Scientist: The target is an MD-2-related lipid-recognition domain-containing protein from Solanum, with this sequence: MRINSDPIEYIVDIENASSKPAVIYCTIGQDVFKRVVLPGVGPNYIDCPITPQGDNKITCDIDLIVLGKLHVHFDLFNFERDRNNCDDGHFCSWEIQEEGVCMGSKTDCKLFFMWNK

The starting design is a 71-residue minibinder: SKYPTEAHLKEAKAVLLEIESDLKNNPKRNSPKNQAELRRTQIVIPIAEVMIARAKARDAAIAAGLTPPDQ

Structure prediction before any mutation:
Amino acid sequence: MRINSDPIEYIVDIENASSKPAVIYCTIGQDVFKRVVLPGVGPNYIDCPITPQGDNKITCDIDLIVLGKLHVHFDLFNFERDRNNCDDGHFCSWEIQEEGVCMGSKTDCKLFFMWNK
Amino acid sequence: SKYPTEAHLKEAKAVLLEIESDLKNNPKRNSPKNQAELRRTQIVIPIAEVMIARAKARDAAIAAGLTPPDQ
């Protein structure tokens, strides 16, 4: 099914609340891209279109740039996982923290991925 | 800290050079989407520069006993 004049899409924001720069390396379908996410510099929006043929996800590797580098590999967005955890406006917010990456904020974290050591 | 530093800016510039080199050396990845992503990294630099300048102005005002400027 390819005919849709009003595509459904989610917007993911990722912000850096840690004290170190982060580099994200993400895949959406066949598209691969890299971004730097500096502390306090945002918003950092990533659009994920939703289609019957698509994976409907954003898979990322995130490095927090410290000595020895901290790393996580996870789905920053996954339509089946996240459709009930995001805002009604198809908006999902993530926060990079010293301990890991959180959907939401430190006081209201709905999903958390800890850095690999 | 939620504010960028000069060290963070240096890292962002290094990442920018990395992205530029990758697109030059791998033409199949030099798509309109990846050019837009490059531009997003390019924009981060002047934004961070403005934020750093504001933080320096705030620190200078505090050191002089003045009311700090708005953030």
């Amino acid at each position: 099914m390819r005919i849709n004049s009003d595509p459904i899409e989610y917007i993911v924001d990722i912000e850096n609340a840690s004290s170190k720069p982060a580099v994200i390396y993400c895949t959406i379908g066949q598209d691969v891209f890299k971004r730097v996410v500096l502390p306090g510099v945002g918003p950092n929006y990533i659009d994920c279109p939703i289609t019957p043929q698509g994976d409907n996800k954003i898979t990322c590797d995130i490095d927090l740039i410290v000595l020895g580098k901290l790393h996580v590999h996870f789905d920053l967005f996954n339509f089946e996982r996240d459709r009930n955890n995001c805002d009604d406006g198809h908006f999902c917010s993530w926060e990079i923290q010293e301990e890991g990456v959180c959907m939401g904020s430190k006081t209201d974290c709905k999903l958390f991925f800890m850095w690999n050591k | 800290s939620k504010y960028p530093t000069e060290a963070h800016l240096k890292e962002a510039k290094a990442v920018l050079l990395e992205i530029e080199s990758d697109l030059k050396n791998n033409p199949k990845r030099n798509s309109p989407k990846n050019q837009a992503e490059l531009r997003r990294t390019q924009i981060v630099i002047p934004i961070a520069e403005v934020m750093i300048a504001r933080a320096k102005a705030r620190d200078a005002a505090i050191a002089a006993g003045l009311t700090p400027p708005d953030q």

Where do they meet?

Colleague: The structures and binding effects here are all inferred by computation, not observed. The site joins a target strand, Asp31 to Val36, with loops carrying Ser19, Pro21, Leu38, Pro39 and Val41. The binder's first helix lies against the target's Pro21, Lys34, Val36 and Leu38, while its second runs from the target's Asp31, past Phe33 and Arg35, to Val41. The starting design is our reference until a mutant outdoes it.

Scientist: The binder's Asn34, in the second helix, only grazes the target's Val32 and Phe33. Does Asn34His sacrifice predicted binding strength?

Colleague: Yes, a great deal, and no reliable binding arrangement emerges. A rigid ring may be hard to fit so near the target's strand.

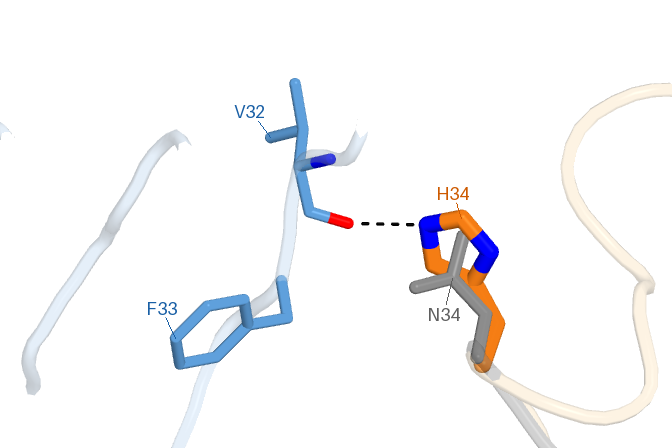
Asn34His beside the target's Val32 and Phe33, with the old side chain gray, the new one orange and target residues blue. Throughout, dashed lines are the polar contacts of just the one model drawn; only those that persist from model to model count as bonds in the text.

Scientist: Compare Asn34Arg, at that same lightly touching position, with the reference. Which is predicted to bind more tightly?

Colleague: The reference, by far. This mutant's placement is uncertain too. Arginine is flexible where histidine is rigid, but both are larger than asparagine, which suggests limited room.

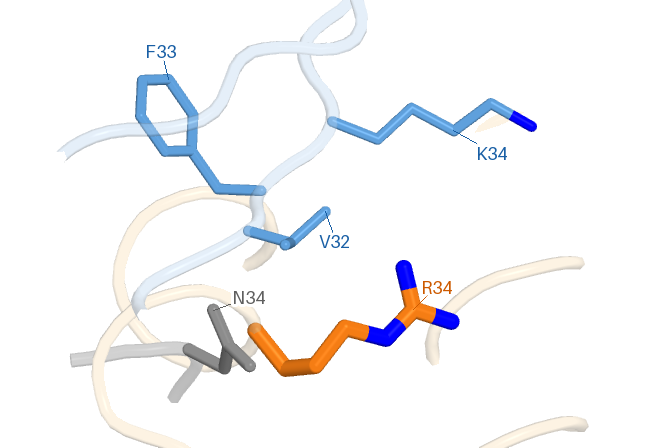
Asn34Arg laid onto the earlier design's pose, with the target's Val32, Phe33 and Lys34.

Scientist: Further along that helix, the binder's Met51 rests on the target's Gly40 and Val41. Is Met51Val a predicted improvement?

Colleague: No, it's a step backward, with no dependable pose. Valine is still hydrophobic, but may be too short to reach that loop.

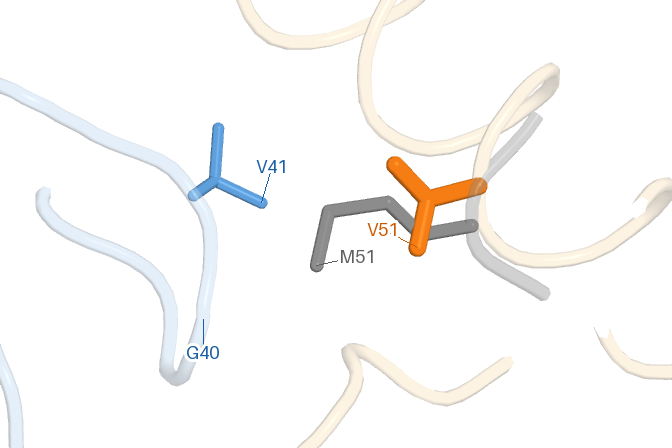
Met51Val near the target's Gly40 and Val41.

Scientist: The binder's Glu37, also in the second helix, lies against the target's Phe33 and forms a salt bridge with Arg35. Does Glu37Phe undermine what the reference does well?

Colleague: Yes, severely, in the prediction, and the complex is poorly defined. A ring could in principle stack on Phe33, but it removes the negative charge paired with Arg35, which probably matters more.

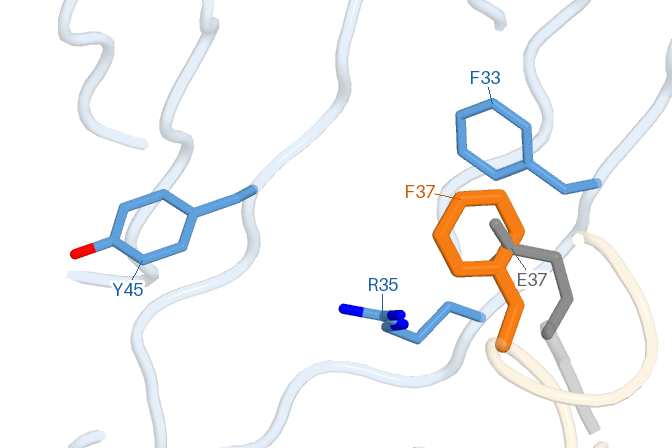
Glu37Phe with the target's Phe33, Arg35 and Tyr45.

Scientist: On the same helix, the binder's Ile47 touches the target's Val41. Would you expect Ile47Phe to loosen the hold?

Colleague: Yes, the modelled hold loosens, and the binder's position becomes doubtful. Both side chains are nonpolar, so I suspect shape: a broad, flat ring may fit the valine less well.

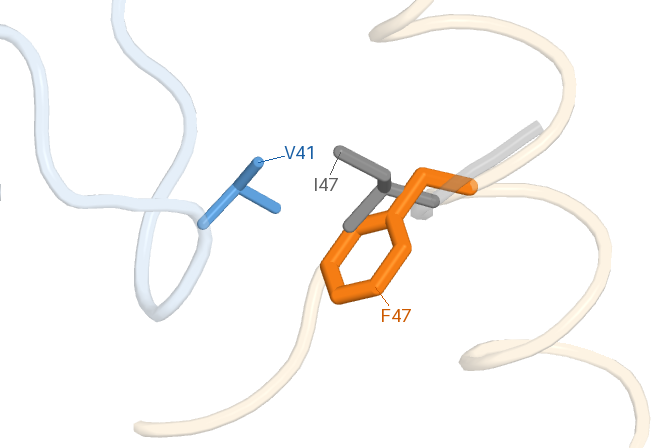
Ile47Phe next to the target's Val41.

Scientist: Back at the binder's Met51, over the target's Gly40 and Val41, does Met51Glu bring stronger binding?

Colleague: No, predicted binding weakens, without a trustworthy pose. Glutamate has more reach than valine but offers a charge to a nonpolar patch. The two results suggest this spot wants both length and hydrophobicity.

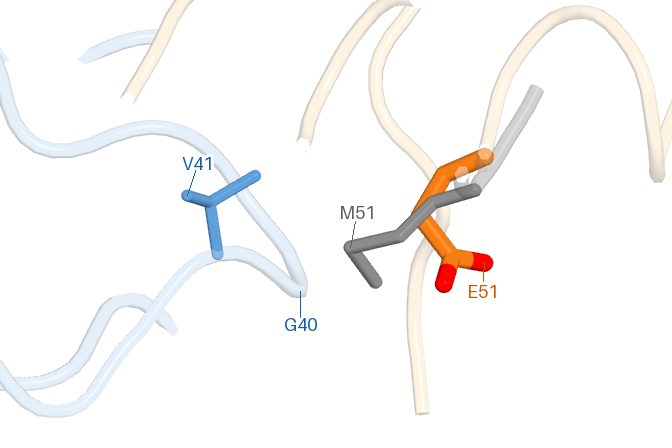
Met51Glu facing the target's Gly40 and Val41.

Scientist: Glu37Gly strips off the binder side chain that meets the target's Phe33 and Arg35. Does it sacrifice strength?

Colleague: Yes, the computed loss is large, and no clear arrangement is found. Like phenylalanine, glycine cannot make the salt bridge. It also offers little packing and may destabilize the helix.

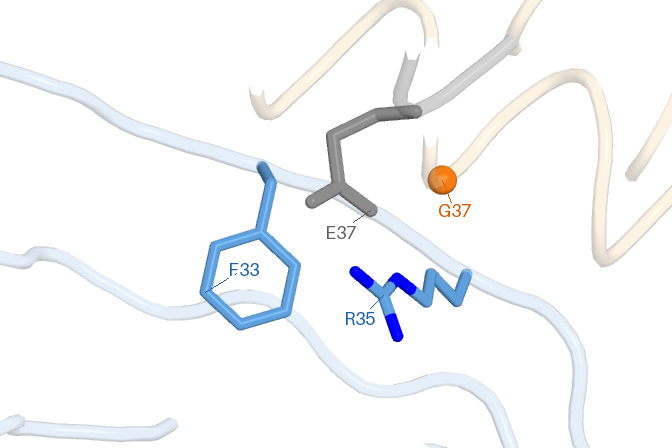
Glu37Gly by the target's Phe33 and Arg35.

Scientist: Take Glu11Gln+Ala12Leu+Val44Tyr. In the binder's first helix, Glu11 touches the target's Pro21, and Ala12 its Val36 and Leu38. In the second, Val44 meets the target's Leu38 and Val41. Which binds more tightly, mutant or reference?

Colleague: The reference, by a wide predicted margin. The mutant has no convincing pose. Two bigger side chains may crowd the target's Leu38, though no single mutation can be blamed.

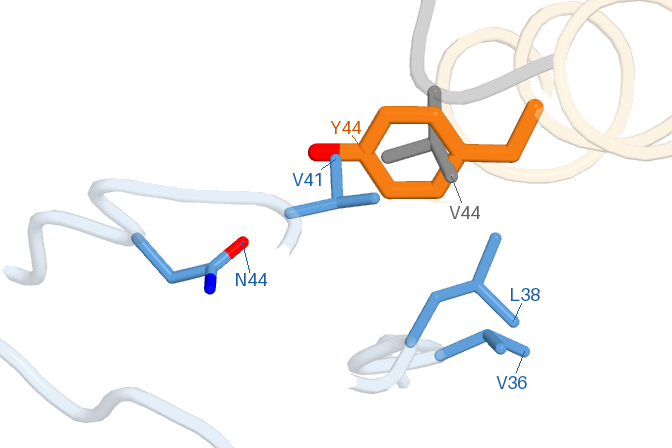
Val44Tyr with the target's Val36, Leu38, Val41 and Asn44.

Scientist: The binder's Glu18 forms a salt bridge with the target's Lys34, and its Ile19 leans on that lysine. The binder's Arg40 sits near the target's like-charged Arg35. Is Glu18Met+Ile19Val+Arg40Met an improvement?

Colleague: No, it's predicted to be a long step backward, with the placement unresolved. Any relief of repulsion may be outweighed by losing the charge pair and trimming the packing at Lys34, but the effects can't be separated.

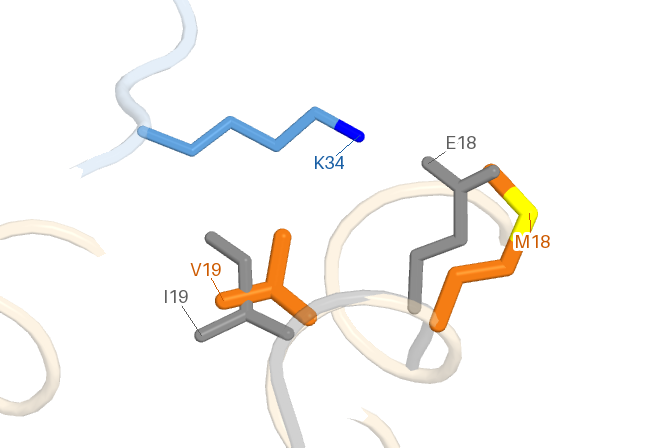
Ile19Val and Glu18Met laid onto the earlier design's pose, beside the target's Lys34.

Scientist: The binder's Val44 contacts the target's Leu38 and Val41. Does Val44Thr undermine the reference's binding?

Colleague: No, it builds on it in the prediction, and becomes the reference. Thr44 keeps Leu38 but lets go of Val41, while the binder's Thr41 gains packing on the target's Val36. Threonine is about valine's size, with a hydroxyl replacing a methyl, so a small reseating of the helix may explain the gain.

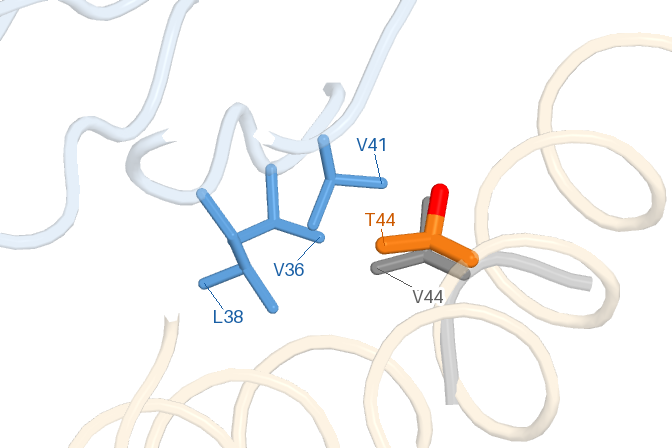
Val44Thr among the target's Val36, Leu38 and Val41.

Scientist: In the first helix, the binder's His8 hydrogen-bonds to the backbone of the target's Ser19 and rests against Pro21 and Pro39. Would you expect His8Glu to loosen the hold?

Colleague: Yes, the predicted hold loosens, and the pose is uncertain. Charged glutamate cannot donate a hydrogen bond, which may be what that backbone needs, and it is an awkward neighbour for two prolines.

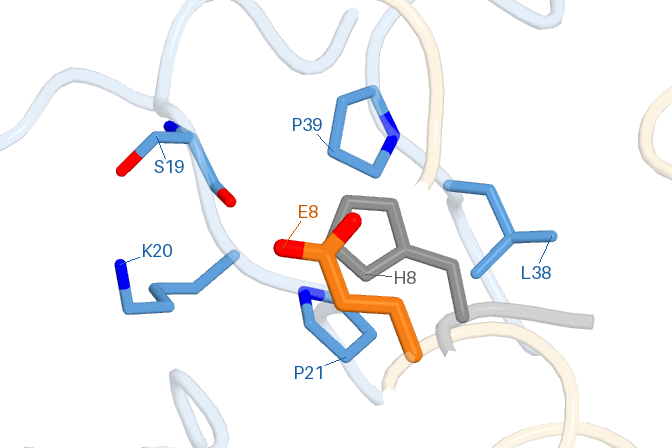
His8Glu with the target's Ser19, Lys20, Pro21, Leu38 and Pro39.

Scientist: Does His8Asn, at that same contact with the target's Ser19 and prolines, bring stronger binding?

Colleague: Yes, stronger binding is predicted, so it joins Val44Thr in the reference. Asn8 keeps the backbone bond and both proline contacts. Elsewhere, the binder's Thr44 picks up the target's Val41, and its Ala12 loses the target's Val36. A compact, neutral amide may make the same bond with an easier fit.

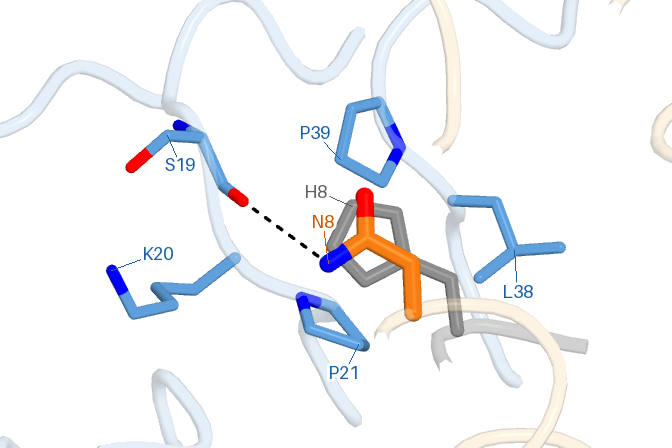
His8Asn with the target's Ser19, Lys20, Pro21, Leu38 and Pro39.

Scientist: The binder's Asn8 now holds the target's Ser19 and both prolines, its Glu11 touches Pro21, and its Ala64 has no steady contact. Does Asn8Glu+Glu11Gln+Ala64Ser sacrifice strength?

Colleague: Yes, heavily, as modelled. Glu8 keeps Pro21 and forms a salt bridge with the target's Lys20, but gives up Ser19 and Pro39. Gln11 moves to the target's Ile65, and Ser64 stays clear. The binder's Pro4 gains the target's Pro21, and its Ala48 gains Leu38 as Ala12 loses it. The binder seems to shift, and the new charge pair apparently doesn't compensate. Glutamate at position 8 is a suspect, given its earlier showing alone.

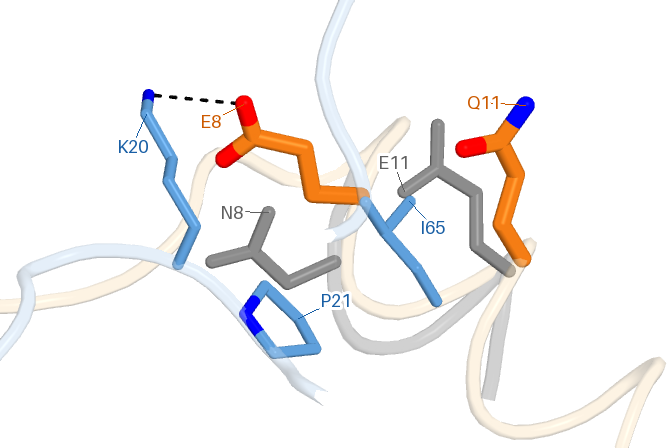
Asn8Glu and Glu11Gln with the target's Lys20, Pro21 and Ile65, the old binder laid onto the new pose.

Scientist: Consider Glu11Gln+Asn34Thr+Asp59Asn. The binder's Glu11 touches the target's Pro21, its Asn34 by now hydrogen-bonds to the backbone of the target's Val32, and its Asp59 makes no lasting contact. Which binds more tightly, mutant or reference?

Colleague: The mutant, by prediction, and all three mutations carry forward. Gln11 keeps Pro21, Thr34 keeps the backbone bond, and Asn59 stays off the target. The binder's Ser31 gains a hydrogen bond to the target's Asp31, and its Glu37 adds packing on Arg35. A small polar threonine may seat well against the strand, but shedding two negative charges could also help, so the credit belongs to the set.

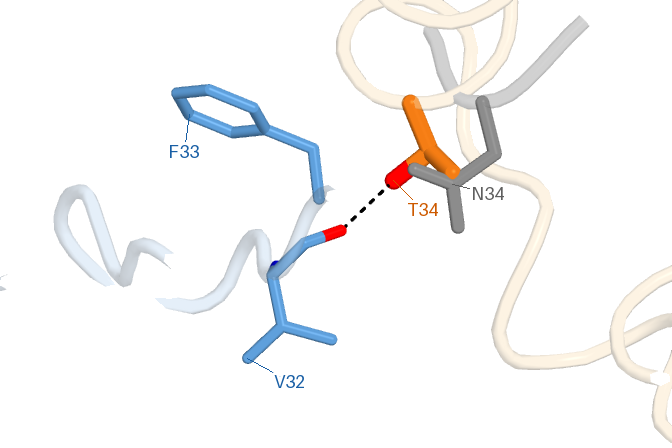
Asn34Thr beside the target's Val32 and Phe33.

Scientist: The binder's Ala57, in the second helix, has no steady contact with the target. Is Ala57Glu an improvement?

Colleague: No, predicted binding is on par, and the reference stays. Glu57 finds no partner either, which probably explains why the charge makes so little difference.

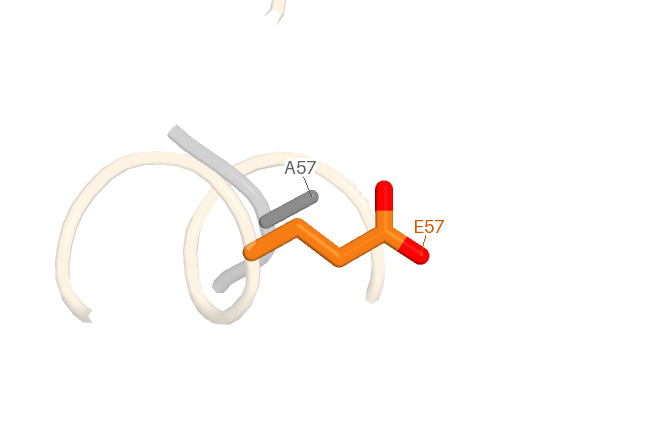
Ala57Glu, with no target residue close enough to draw.

Scientist: The binder's Tyr3, in a loop, brushes the target's Pro39, and its Glu37 engages Phe33 and Arg35. Its Arg40 now lies along the target's Arg35, hydrogen-bonds to the Tyr45 backbone and forms a salt bridge with Asp47. Does Tyr3Phe+Glu37Thr+Arg40Lys undermine that?

Colleague: Yes, the predicted damage is large. Phe3 still brushes Pro39, and Thr37 keeps the packing but loses the salt bridge. Lys40 remains beside the positive Arg35 without bonding to Tyr45 or Asp47, and the binder's Ser31 loses the target's Asp31. The loss of this polar network is the likely cause, and shows why lysine cannot always stand in for arginine, with its longer reach and extra donors.

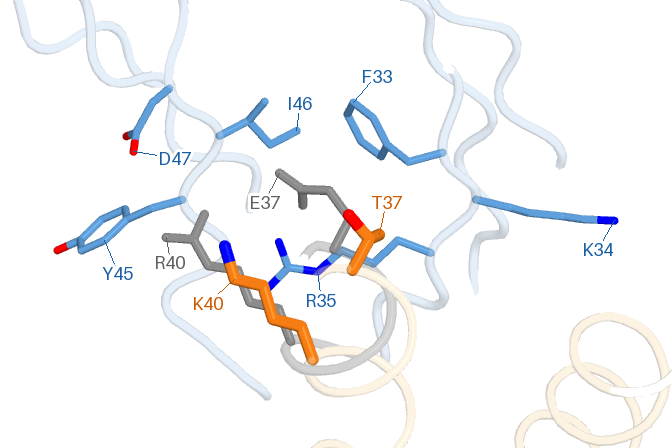
Glu37Thr and Arg40Lys with the target's Phe33, Lys34, Arg35, Tyr45, Ile46 and Asp47.

Scientist: The binder's Arg29, in the loop between the helices, makes no persistent target contact. Would you expect Arg29Pro to loosen the hold?

Colleague: Yes, it loosens in the model. Pro29 stays off the target, and the binder's Asp22 even gains a salt bridge with the target's Lys34, so the contacts don't explain it. Proline might constrain the loop unfavorably.

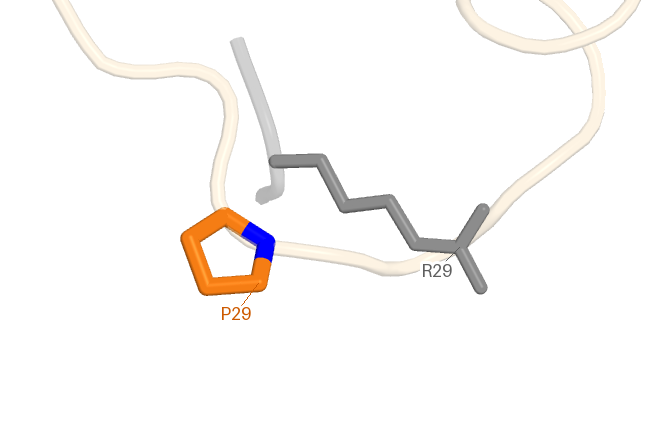
Arg29Pro, with no target residue near enough to show.

Scientist: The binder's Asn8 and Thr34 bond to the target's backbone at Ser19 and Val32, respectively, and its Thr44 touches Leu38. Does Asn8Gln+Thr34Asn+Thr44Val bring stronger binding?

Colleague: No, computed binding weakens sharply, with no reliable pose. Two mutations restore starting residues, including the valine that threonine outdid. Glutamine's extra carbon may also misplace the amide, though that effect isn't isolated.

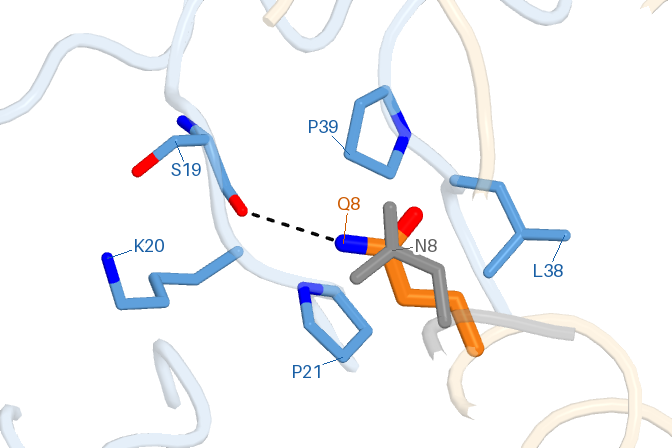
Asn8Gln with the target's Ser19, Lys20, Pro21, Leu38 and Pro39.

Scientist: The binder's Gln11 rests on the target's Pro21, its Ile19 on Lys34, and its Ala48 just skims Leu38 and Val41. Does Gln11Met+Ile19Val+Ala48Asn sacrifice strength?

Colleague: Yes, a large loss is predicted, and the binder's placement is unclear. Shorter valine may pull away from the lysine, and asparagine puts a polar group by a hydrophobic patch. Ile19Val appears in two poor mutants, but never alone.

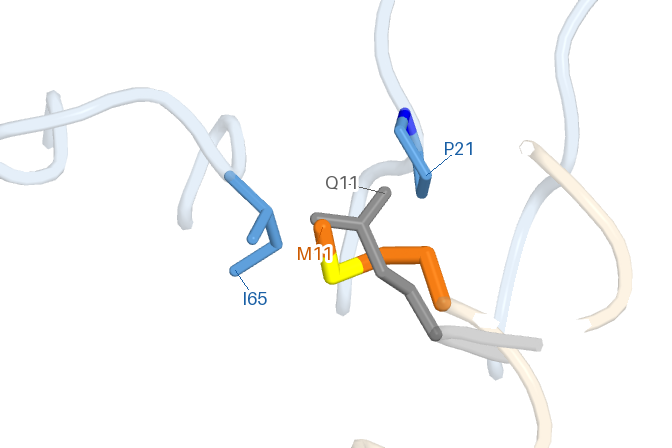
Gln11Met near the target's Pro21 and Ile65.

Scientist: Which design comes out best overall?

Colleague: The one carrying His8Asn+Glu11Gln+Asn34Thr+Val44Thr+Asp59Asn. It is predicted to bind far better than the start, with a confidently modelled interface. Its sequence is: SKYPTEANLKQAKAVLLEIESDLKNNPKRNSPKTQAELRRTQITIPIAEVMIARAKARNAAIAAGLTPPDQ

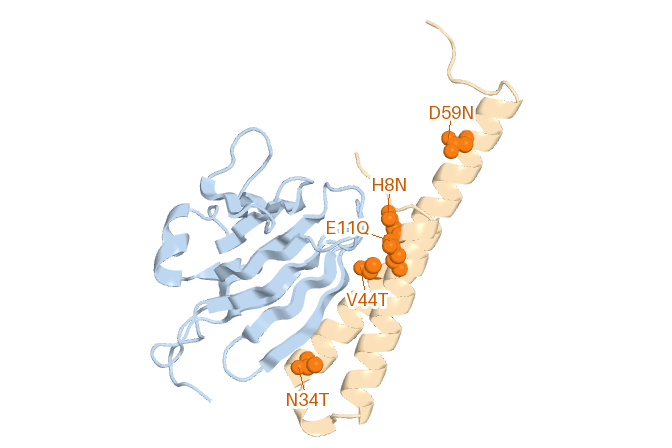
The final complex, with the target pale blue, the binder pale orange and side chains that differ from the start as orange spheres.

Scientist: So what does this target want from a binder?

Colleague: The predictions favor compact, neutral polar residues against its backbone: the binder's Asn8 at the target's Ser19 and Thr34 at Val32. The binder's Thr41 also bonds to the backbone, at Val36, and its Ser31 bonds to the target's Asp31. In the middle, they favor an acid at binder position 37 for the target's Arg35, and arginine at 40 to reach the target's Tyr45 and Asp47.

Around the target's Val36, Leu38 and Val41, they favor modest side chains in the binder's Ala12, Val15 and Thr44, followed by nonpolar Ile47 and long, nonpolar Met51. The binder's Gln11 and Ile19 cover the target's Pro21 and Lys34, though neither is tested alone.

On the binder, the predictions argue against glutamate at 8, bulk at 34, losing the acid at 37, a ring at 47, a short or charged residue at 51, and proline at 29. A new salt bridge alone is no promise of tighter predicted binding, and the gains here come from small changes that keep the main contacts in place.